# Reading a nanobody interface on a costars domain, one mutation pair at a time

The residue to watch on this target is a threonine. It sits in a short loop flanked by strand residues, and much of the binder gathers around it. The target is a costars domain-containing protein and the binder is a nanobody. Nobody has measured affinity here: the structures and the binding outcomes below are all computed predictions.

Target sequence: MQDKINDEIEELKKDIQRLGKKNTLGKFSVPFGQLFDDEKAQQYYEALVGTLKAAKKQGVVDFQGQILLKGQHDKIEIILNQE

Starting nanobody: QVQLVETGGGLVQAGGSLRLSCAASGSTSSIKVMGWFRQAPGKEREFVATIAMSGGSTYYADSVKGRFTISRDNGKNMVYLQMHSLKPEDTAIYYCAALLNLLRALEEYWDYWGQGTQVTVSS

Co-folded model of the target and the binder:
């Protein structure tokens, strides 16, 4: 269980770099909606929002707020802090 | 409630140097990052450089790395862009900008913008 979430967090780093671009602070950043809608991400992650929250708790990513809802939060940047 | 005023633009020969200044006033304690952007005629505005107000971390566009230096004056709410080895391609209106939220750092999310200062580099 924990090993699977950690494996997903490592893959999340790769997916943010694949889908995103460096923002004006030099960090890879991808909009939540783009990550959510990605075909590979839809097939790979059991619960993407859960993985994102775990990654935020570990300091791997950051994003504004506590809630990520498809549609309403599509433009929230998912920022990669640890490559 | 933040006002940004750029100064220091002008005409300079290729290979020359110029220093831009940006004065911030108003509710400046909320500013997390200051930055410079530029817009050449007929082109979209592009990122040039940023400096964090805490810690002083900097980030540069590849096109200016090694030639431009962003810096700040502690306690005076001033940010500078020192430009060296200027090229005709650097000709643009240069804008100072301020970012209040580190988690919304795409160019479209910058909160305050100055009116710009013209830099013209003759060949």
């Amino acid at each position: 269980m924990q090993d699977k979430i950690n494996d997903e967090i490592e893959e999340l780093k790769k997916d943010i770099q694949r889908l995103g671009k460096k923002n004006t602070l030099g960090k890879f950043s991808v909009p939540f909606g783009q990550l959510f809608d990605d075909e590979k991400a839809q097939q790979y992650y059991e619960a993407l929002v859960g993985t994102l929250k775990a990654a935020k708790k570990q300091g791997v990513v950051d994003f504004q707020g506590q809630i990520l809802l498809k549609g309403q939060h599509d433009k929230i940047e998912i920022i990669l802090n640890q490559e | 409630q933040v006002q940004l005023v750029e100064t220091g633009g002008g005409l300079v020969q290729a290979g020359g140097s110029l220093r831009l200044s940006c004065a911030a006033s108003g509710s400046t304690s909320s500013i997390k990052v200051m930055g410079w952007f530029r817009q050449a005629p007929g082109k979209e505005r592009e990122f040039v450089a940023t400096i964090a107000m805490s810690g002083g971390s900097t980030y540069y566009a590849d096109s200016v790395k090694g030639r431009f230096t962003i810096s700040r004056d502690n306690g005076k709410n001033m940010v500078y862009l020192q430009m060296h080895s200027l090229k005709p391609e650097d000709t643009a209106i240069y804008y100072c900008a301020a970012l209040l939220n580190l988690l919304r750092a795409l160019e479209e999310y910058w909160d305050y913008w100055g009116q710009g200062t013209q830099v013209t580099v003759s060949s």

Numbering simply runs along each chain as shown, so it won't match the usual antibody schemes. The threonine is target Thr24. Binder Phe37 and Phe47 (framework), Thr50 and Tyr59 (CDR2), and Ala105 and Trp110 (CDR3) all meet it. Binder Val33, in CDR1, covers target Leu25. Further along CDR3, Leu103 lies against target Asp62, Phe63, Gln64 and Ile79, while Asn101 hydrogen-bonds to Gln64. Each candidate below carries two mutations and is compared with the incumbent, the best design so far.

## p.Leu103Asp + p.Ala105Gly

Engineered into the incumbent, the p.Leu103Asp + p.Ala105Gly pair is predicted to loosen binding to the target severely, so the incumbent stays. Leu103 starts out packed on target Asp62, Phe63, Gln64 and Ile79. Ala105 packs on Asn23 and Leu25, and its backbone hydrogen-bonds to Thr24 and Glu77. The model can't place the variant reliably, so there are no new contacts to read. A likely factor is the negative charge of Asp, which suits neither greasy Phe63 and Ile79 nor acidic Asp62.

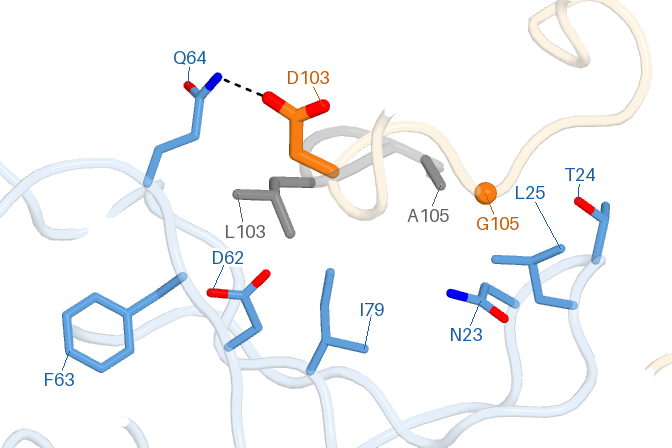
Close-up of p.Leu103Asp and p.Ala105Gly with target Asn23, Thr24, Leu25, Asp62, Phe63, Gln64 and Ile79; old side chains are gray, new ones orange and target residues blue. Here and below, any dashes link polar atoms that lie close in one sampled model; the text goes by what most predictions agree on, which may be fewer bonds.

## p.Tyr59Gln + p.Arg104His

The short version for p.Tyr59Gln + p.Arg104His: likely much worse binding, and no change of incumbent. Tyr59 in CDR2 lies over target Thr24, Leu25 and Gly26, whereas Arg104 only grazes Gln64 and Glu77. The modelled complex loses its definition with the pair in place. Gln has no aromatic ring to cover Leu25, which may matter, though the two mutations can't be separated.

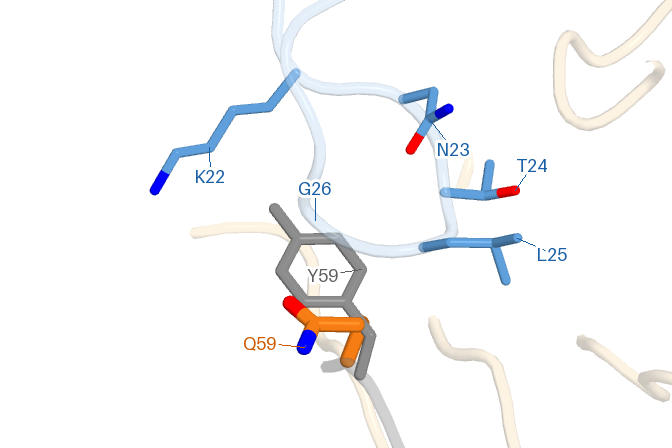
Close-up of p.Tyr59Gln with target Lys22, Asn23, Thr24, Leu25 and Gly26.

## p.Leu106Thr + p.Trp110Tyr

Re: p.Leu106Thr + p.Trp110Tyr on this binder, the prediction is that it binds the target more tightly. This pair becomes the new incumbent. Leu106 had packed on target Asn23 and Glu77, with a backbone hydrogen bond to Glu77; Thr106 keeps only light touches on Asn23, Thr24 and Glu77. Tyr110 retains both the packing on Thr24 and the hydrogen bond that Trp110 made. Nearby, Ala105 no longer packs on Asn23. On contacts alone this looks like a loss, so they don't explain the gain. One possibility is that a small polar Thr sits more comfortably than Leu beside charged Glu77.

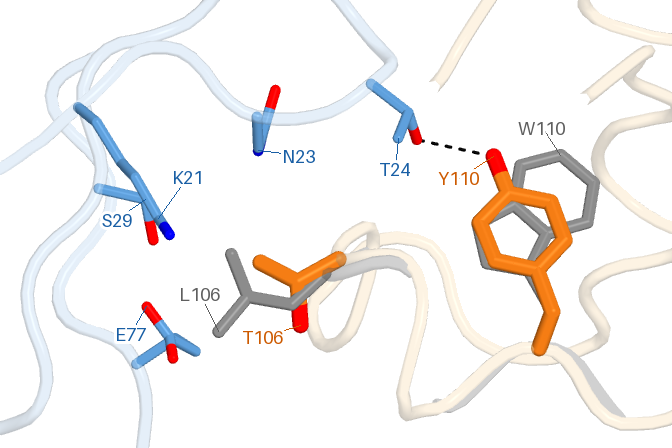
Close-up of p.Leu106Thr and p.Trp110Tyr with target Lys21, Asn23, Thr24, Ser29 and Glu77.

## p.Val33Ile + p.Leu103Pro

In the event of p.Val33Ile + p.Leu103Pro, affinity for the target will probably decrease sharply; the incumbent holds. Val33 packs on target Leu25, and Leu103 now rests on Asp62, Gln64 and Ile79. No trustworthy arrangement emerges for the variant. Ile is only slightly larger than Val, while Pro is a bigger change: its rigid ring restricts the backbone, which may disturb the CDR3 loop.

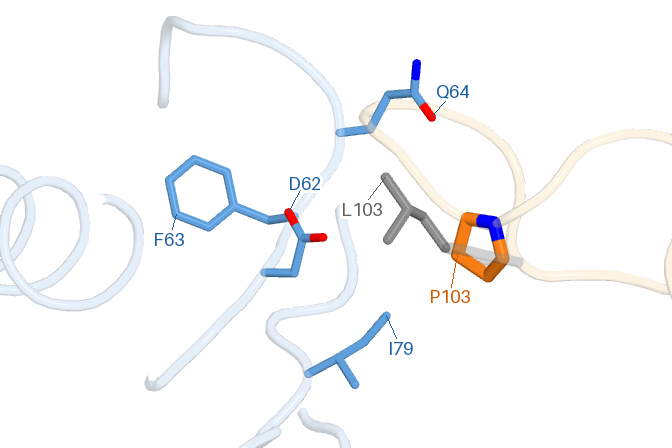
Close-up of p.Leu103Pro, laid onto the earlier design's pose, with target Asp62, Phe63, Gln64 and Ile79.

## p.Glu107Asn + p.Tyr109Lys

When p.Glu107Asn + p.Tyr109Lys is introduced into the incumbent, binding to the target is predicted to be greatly weakened, and the pair is dropped. Both residues sit at the margin of the contact. Glu107 brushes target Thr24, and so does Asn107. Tyr109 lightly meets Lys75 and Glu77, while Lys109 reaches only Lys75. Two positive charges facing each other could be unfavorable, but such small contact changes don't account for so large a drop.

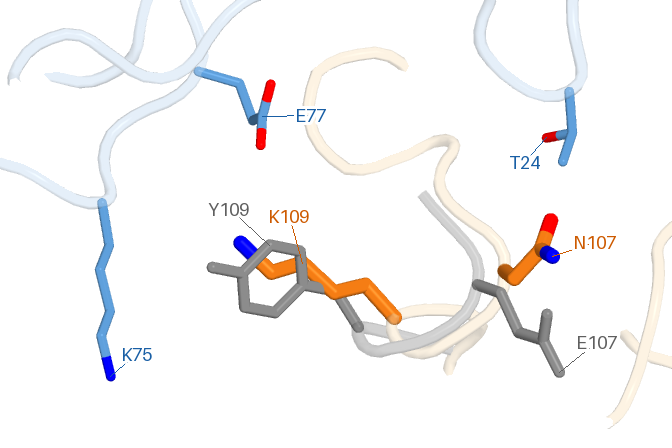
Close-up of p.Glu107Asn and p.Tyr109Lys with target Thr24, Lys75 and Glu77.

## p.Tyr59Leu + p.Leu103Glu

On this prediction, p.Tyr59Leu + p.Leu103Glu would make binding far weaker, so the incumbent is unchanged. Tyr59 gives up its aromatic cover over target Thr24, Leu25 and Gly26. At the other end, Leu103 gives up its packing on Asp62, Gln64 and Ile79. The new side chains have no dependable position in the model. Glu places an acid near Asp62, a plausible source of repulsion, as with Asp at the same position.

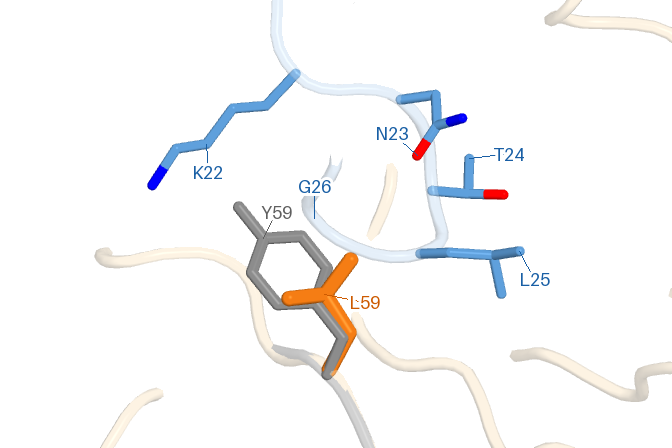
Close-up of p.Tyr59Leu, laid onto the earlier design's pose, with target Lys22, Asn23, Thr24, Leu25 and Gly26.

## p.Tyr109Phe + p.Tyr110His

Engineered into the incumbent, the p.Tyr109Phe + p.Tyr110His pair is predicted to loosen binding to the target by a wide margin. It isn't kept. Tyr109 makes only slight contact with target Lys75 and Glu77, but Tyr110 both packs on Thr24 and hydrogen-bonds to it. Neither replacement can be located with confidence. His is smaller than Tyr and lacks the phenol, so weaker cover of Thr24 is a reasonable guess.

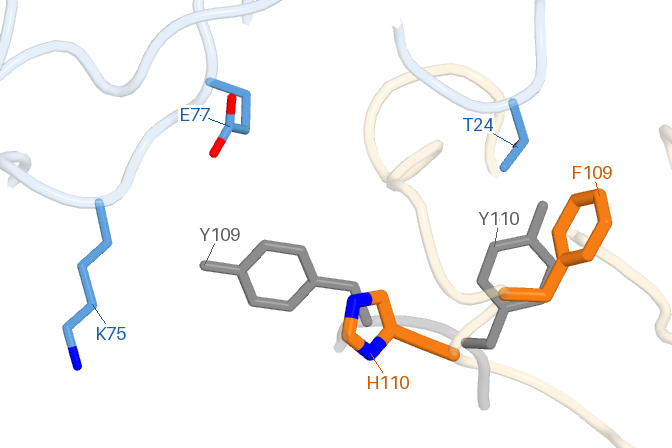
Close-up of p.Tyr110His and p.Tyr109Phe with target Thr24, Lys75 and Glu77.

## p.Leu103His + p.Tyr110Gln

The short version for p.Leu103His + p.Tyr110Gln: likely much worse binding, with the incumbent retained. The pair alters the Leu103 contacts with target Asp62, Gln64 and Ile79 and the Tyr110 contacts with Thr24 together. The prediction no longer settles on a clear interface. Both replacements are more polar than what they replace, which probably costs packing at each end.

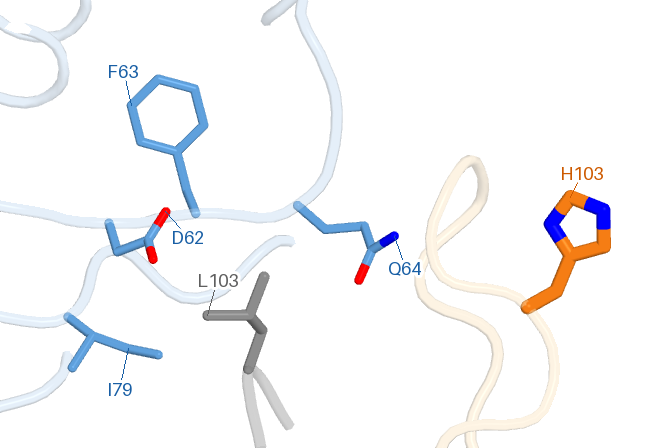
Close-up of p.Leu103His, laid onto the earlier design's pose, with target Asp62, Phe63, Gln64 and Ile79.

## p.Met53Leu + p.Tyr109Gly

Re: p.Met53Leu + p.Tyr109Gly on this binder, the model expects it to bind the target more tightly, and it takes over as the incumbent. Residue 53 in CDR2 has no lasting contact with the target as Met or as Leu. Gly109 drops the faint touches Tyr109 made on target Lys75 and Glu77, yet neighboring Thr106 now packs on Glu77. Removing the bulky ring may give Thr106 room to do so, although the pair leaves the credit unassigned.

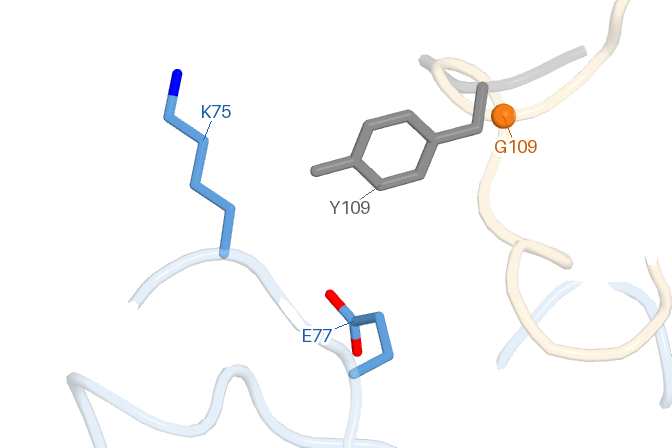
Close-up of p.Tyr109Gly with target Lys75 and Glu77.

## p.Tyr59Leu + p.Asn101Val

In the event of p.Tyr59Leu + p.Asn101Val, affinity for the target will probably decrease a great deal, leaving the incumbent in place. Tyr59 packs on target Thr24, Leu25 and Gly26; Asn101 hydrogen-bonds to Gln64. The variant's interface can't be resolved. Val has no polar group in its side chain, so it cannot replace a side-chain hydrogen bond to Gln64.

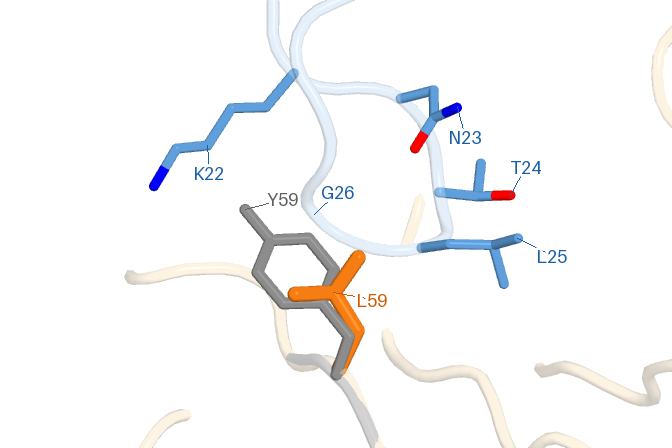
Close-up of p.Tyr59Leu, laid onto the earlier design's pose, with target Lys22, Asn23, Thr24, Leu25 and Gly26.

## p.Val33Ile + p.Asn101His

When p.Val33Ile + p.Asn101His is introduced into the incumbent, binding to the target is predicted to be heavily weakened, and the mutations aren't carried forward. Val33 covers target Leu25, and Asn101 bonds to Gln64. The model offers no firm placement for either new residue. His can still hydrogen-bond, so polarity alone isn't the issue; its larger ring may simply fit less well.

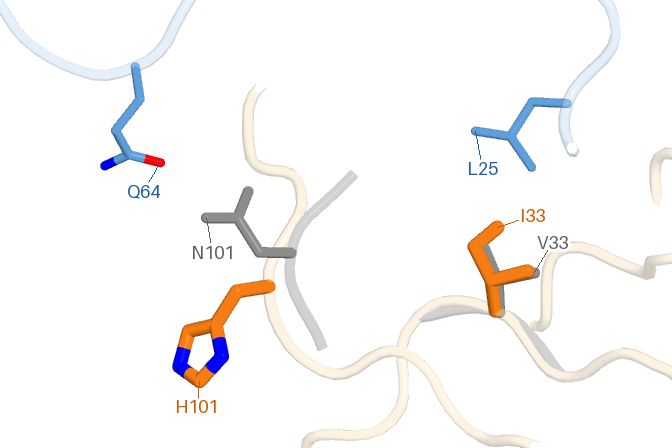
Close-up of p.Val33Ile and p.Asn101His, laid onto the earlier design's pose, with target Leu25 and Gln64.

## p.Thr50Glu + p.Leu102Phe

On this prediction, p.Thr50Glu + p.Leu102Phe would make binding much weaker, and the incumbent stands. The Thr50 side chain hydrogen-bonds to the backbone of target Thr24 and packs on that residue. Leu102 only skims Leu25 and Ile79. What the new side chains would touch remains unclear. Glu is larger and charged, a poor substitute for a small hydroxyl side chain in close contact.

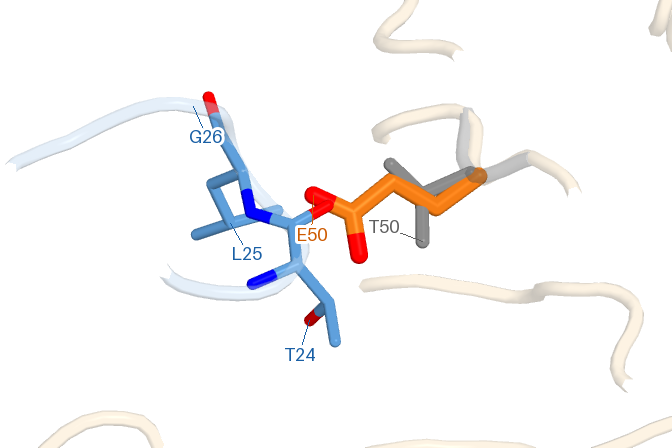
Close-up of p.Thr50Glu, laid onto the earlier design's pose, with target Thr24, Leu25 and Gly26.

## p.Leu103Met + p.Tyr110Gly

Engineered into the incumbent, the p.Leu103Met + p.Tyr110Gly pair is predicted to loosen binding to the target drastically, so it goes no further. Leu103 is again packed on target Phe63 as well as Asp62, Gln64 and Ile79. Met is also hydrophobic, making it the milder swap. Gly110, by contrast, has no side chain to pack on Thr24 or hydrogen-bond to it, which may be the larger loss. The unsettled model can't confirm that.

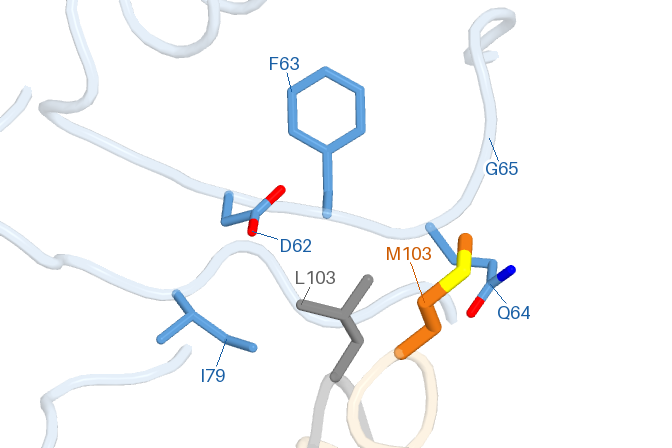
Close-up of p.Leu103Met, laid onto the earlier design's pose, with target Asp62, Phe63, Gln64, Gly65 and Ile79.

## p.Tyr59Leu + p.Thr106Asn

The short version for p.Tyr59Leu + p.Thr106Asn: likely much worse binding, and the incumbent survives. Tyr59 has its familiar contacts with target Thr24, Leu25 and Gly26, and Thr106 packs on Glu77. Once more the computed complex is too uncertain to read. Leu keeps the grease but not the aromatic ring, which seems a poor trade here, though p.Thr106Asn may contribute.

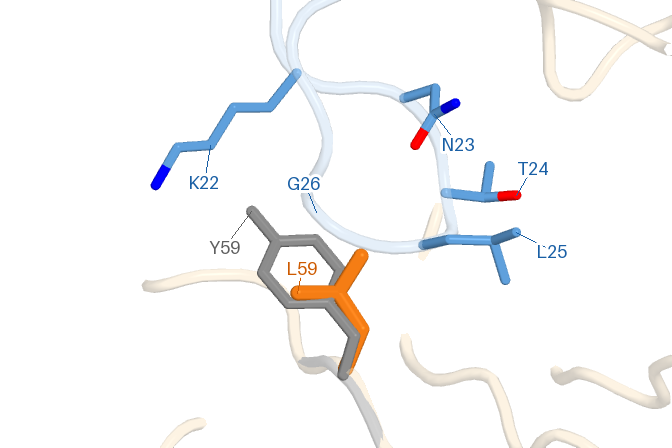
Close-up of p.Tyr59Leu, laid onto the earlier design's pose, with target Lys22, Asn23, Thr24, Leu25 and Gly26.

## p.Asn101Met + p.Leu103Val

Re: p.Asn101Met + p.Leu103Val on this binder, it is predicted to bind the target far more loosely, and the incumbent remains. Asn101 supplies a hydrogen bond to target Gln64, and Leu103 packs on Asp62, Phe63, Gln64 and Ile79. Neither contact set can be traced in the variant. Met can't readily stand in for the amide of Asn, and Val, shorter than Leu, may fill the Phe63 and Ile79 surface less fully.

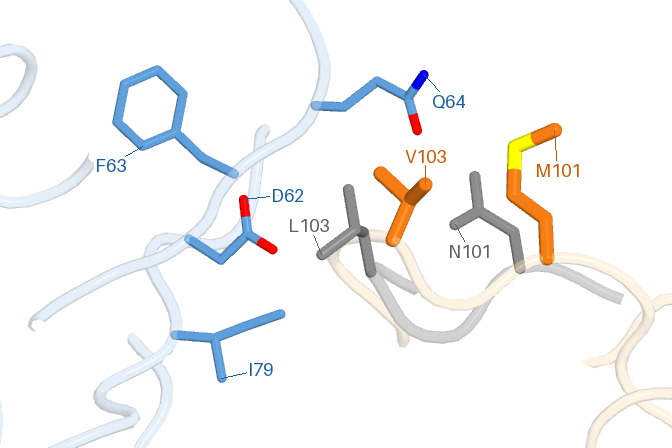
Close-up of p.Leu103Val and p.Asn101Met, laid onto the earlier design's pose, with target Asp62, Phe63, Gln64 and Ile79.

## p.Thr50Val + p.Leu103Arg

In the event of p.Thr50Val + p.Leu103Arg, affinity for the target will probably decrease markedly, and the incumbent is kept. Val is close to Thr in size but has no hydroxyl, so the side-chain hydrogen bond to the backbone of target Thr24 can't form. Arg could in principle attract Asp62, yet it is long and charged where Leu packs on Phe63 and Ile79. The modelled pose is too vague to apportion the loss.

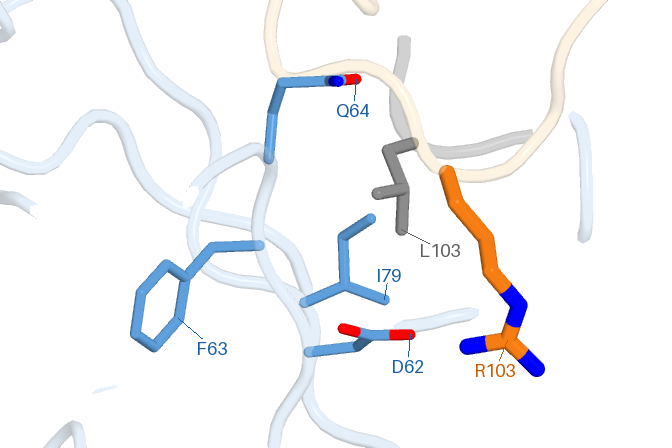
Close-up of p.Leu103Arg, laid onto the earlier design's pose, with target Asp62, Phe63, Gln64 and Ile79.

## p.Thr50Phe + p.Asn101Leu

When p.Thr50Phe + p.Asn101Leu is introduced into the incumbent, binding to the target is predicted to be profoundly weakened, so the incumbent doesn't change. Two polar side chains are replaced by hydrophobic ones: Thr50, bonded to the backbone of target Thr24, and Asn101, bonded to Gln64. The variant has no well-defined interface in the model. Neither newcomer can make a side-chain hydrogen bond, and Phe is also much bulkier than Thr.

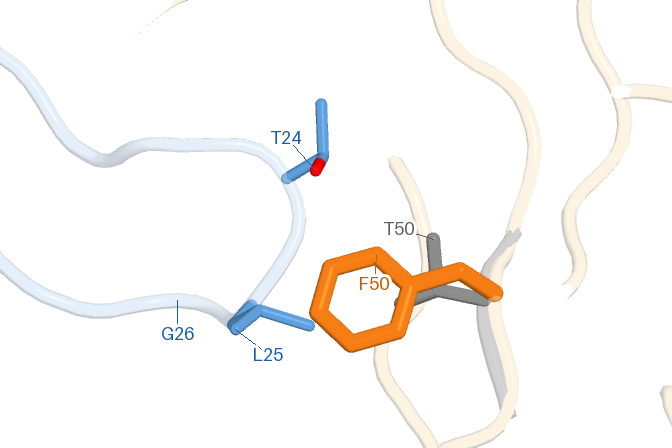
Close-up of p.Thr50Phe, laid onto the earlier design's pose, with target Thr24, Leu25 and Gly26.

## The design that remains

The overall best is the incumbent set by p.Met53Leu + p.Tyr109Gly, which also carries p.Leu106Thr + p.Trp110Tyr. It is predicted to bind far better than the starting nanobody, and its modelled interface is confident.

Final nanobody: QVQLVETGGGLVQAGGSLRLSCAASGSTSSIKVMGWFRQAPGKEREFVATIALSGGSTYYADSVKGRFTISRDNGKNMVYLQMHSLKPEDTAIYYCAALLNLLRATEEGYDYWGQGTQVTVSS

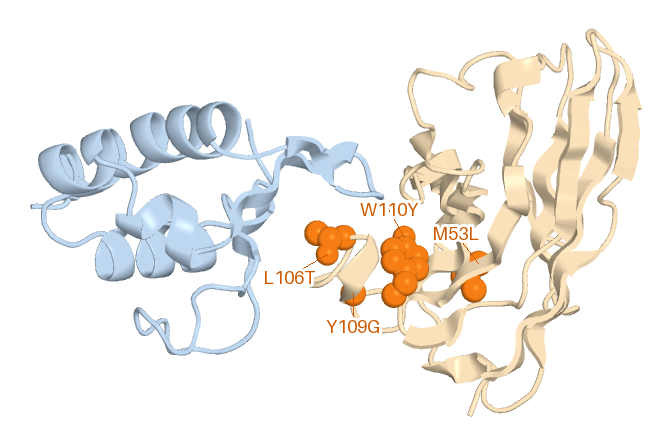
The whole final complex, with the target pale blue, the binder pale orange and the side chains that differ from the start shown as orange spheres.

## What this target wants from a binder

The predictions favor dense cover around target Thr24 and Leu25, plus a separate hydrophobic anchor near Phe63 and Ile79. Because every candidate changes two residues, these are patterns, not isolated effects.

For the anchor, keep Leu at binder position 103. Acidic, basic, proline, His, Met and Val replacements all come with large predicted losses, so even hydrophobic character may not be enough without the right shape. Next to it, position 101 seems to want Asn for Gln64: Val, Met and Leu lack the polar group, and His, which has one, fares no better.

Around Thr24, position 50 favors a small side chain with a hydroxyl; Glu, Val and Phe each miss on size, chemistry or both. Position 59 favors Tyr, since Gln and Leu both accompany steep drops, Leu with three different partners. Position 110 does well as Tyr, which keeps the packing and hydrogen bond of the original Trp, while His, Gln and Gly look poor. Val33 is best left alone, though Ile was only seen beside other risky mutations.

The edge near Glu77 is more forgiving. Thr at 106 and Gly at 109 both belong to improved pairs, whereas Lys and Phe at 109 appear in failing ones. That hints at keeping this edge small and uncluttered, but the contacts only partly support the idea. Avoid putting charge or extra bulk into the central contacts, and test the favored mutations singly before relying on any one of them.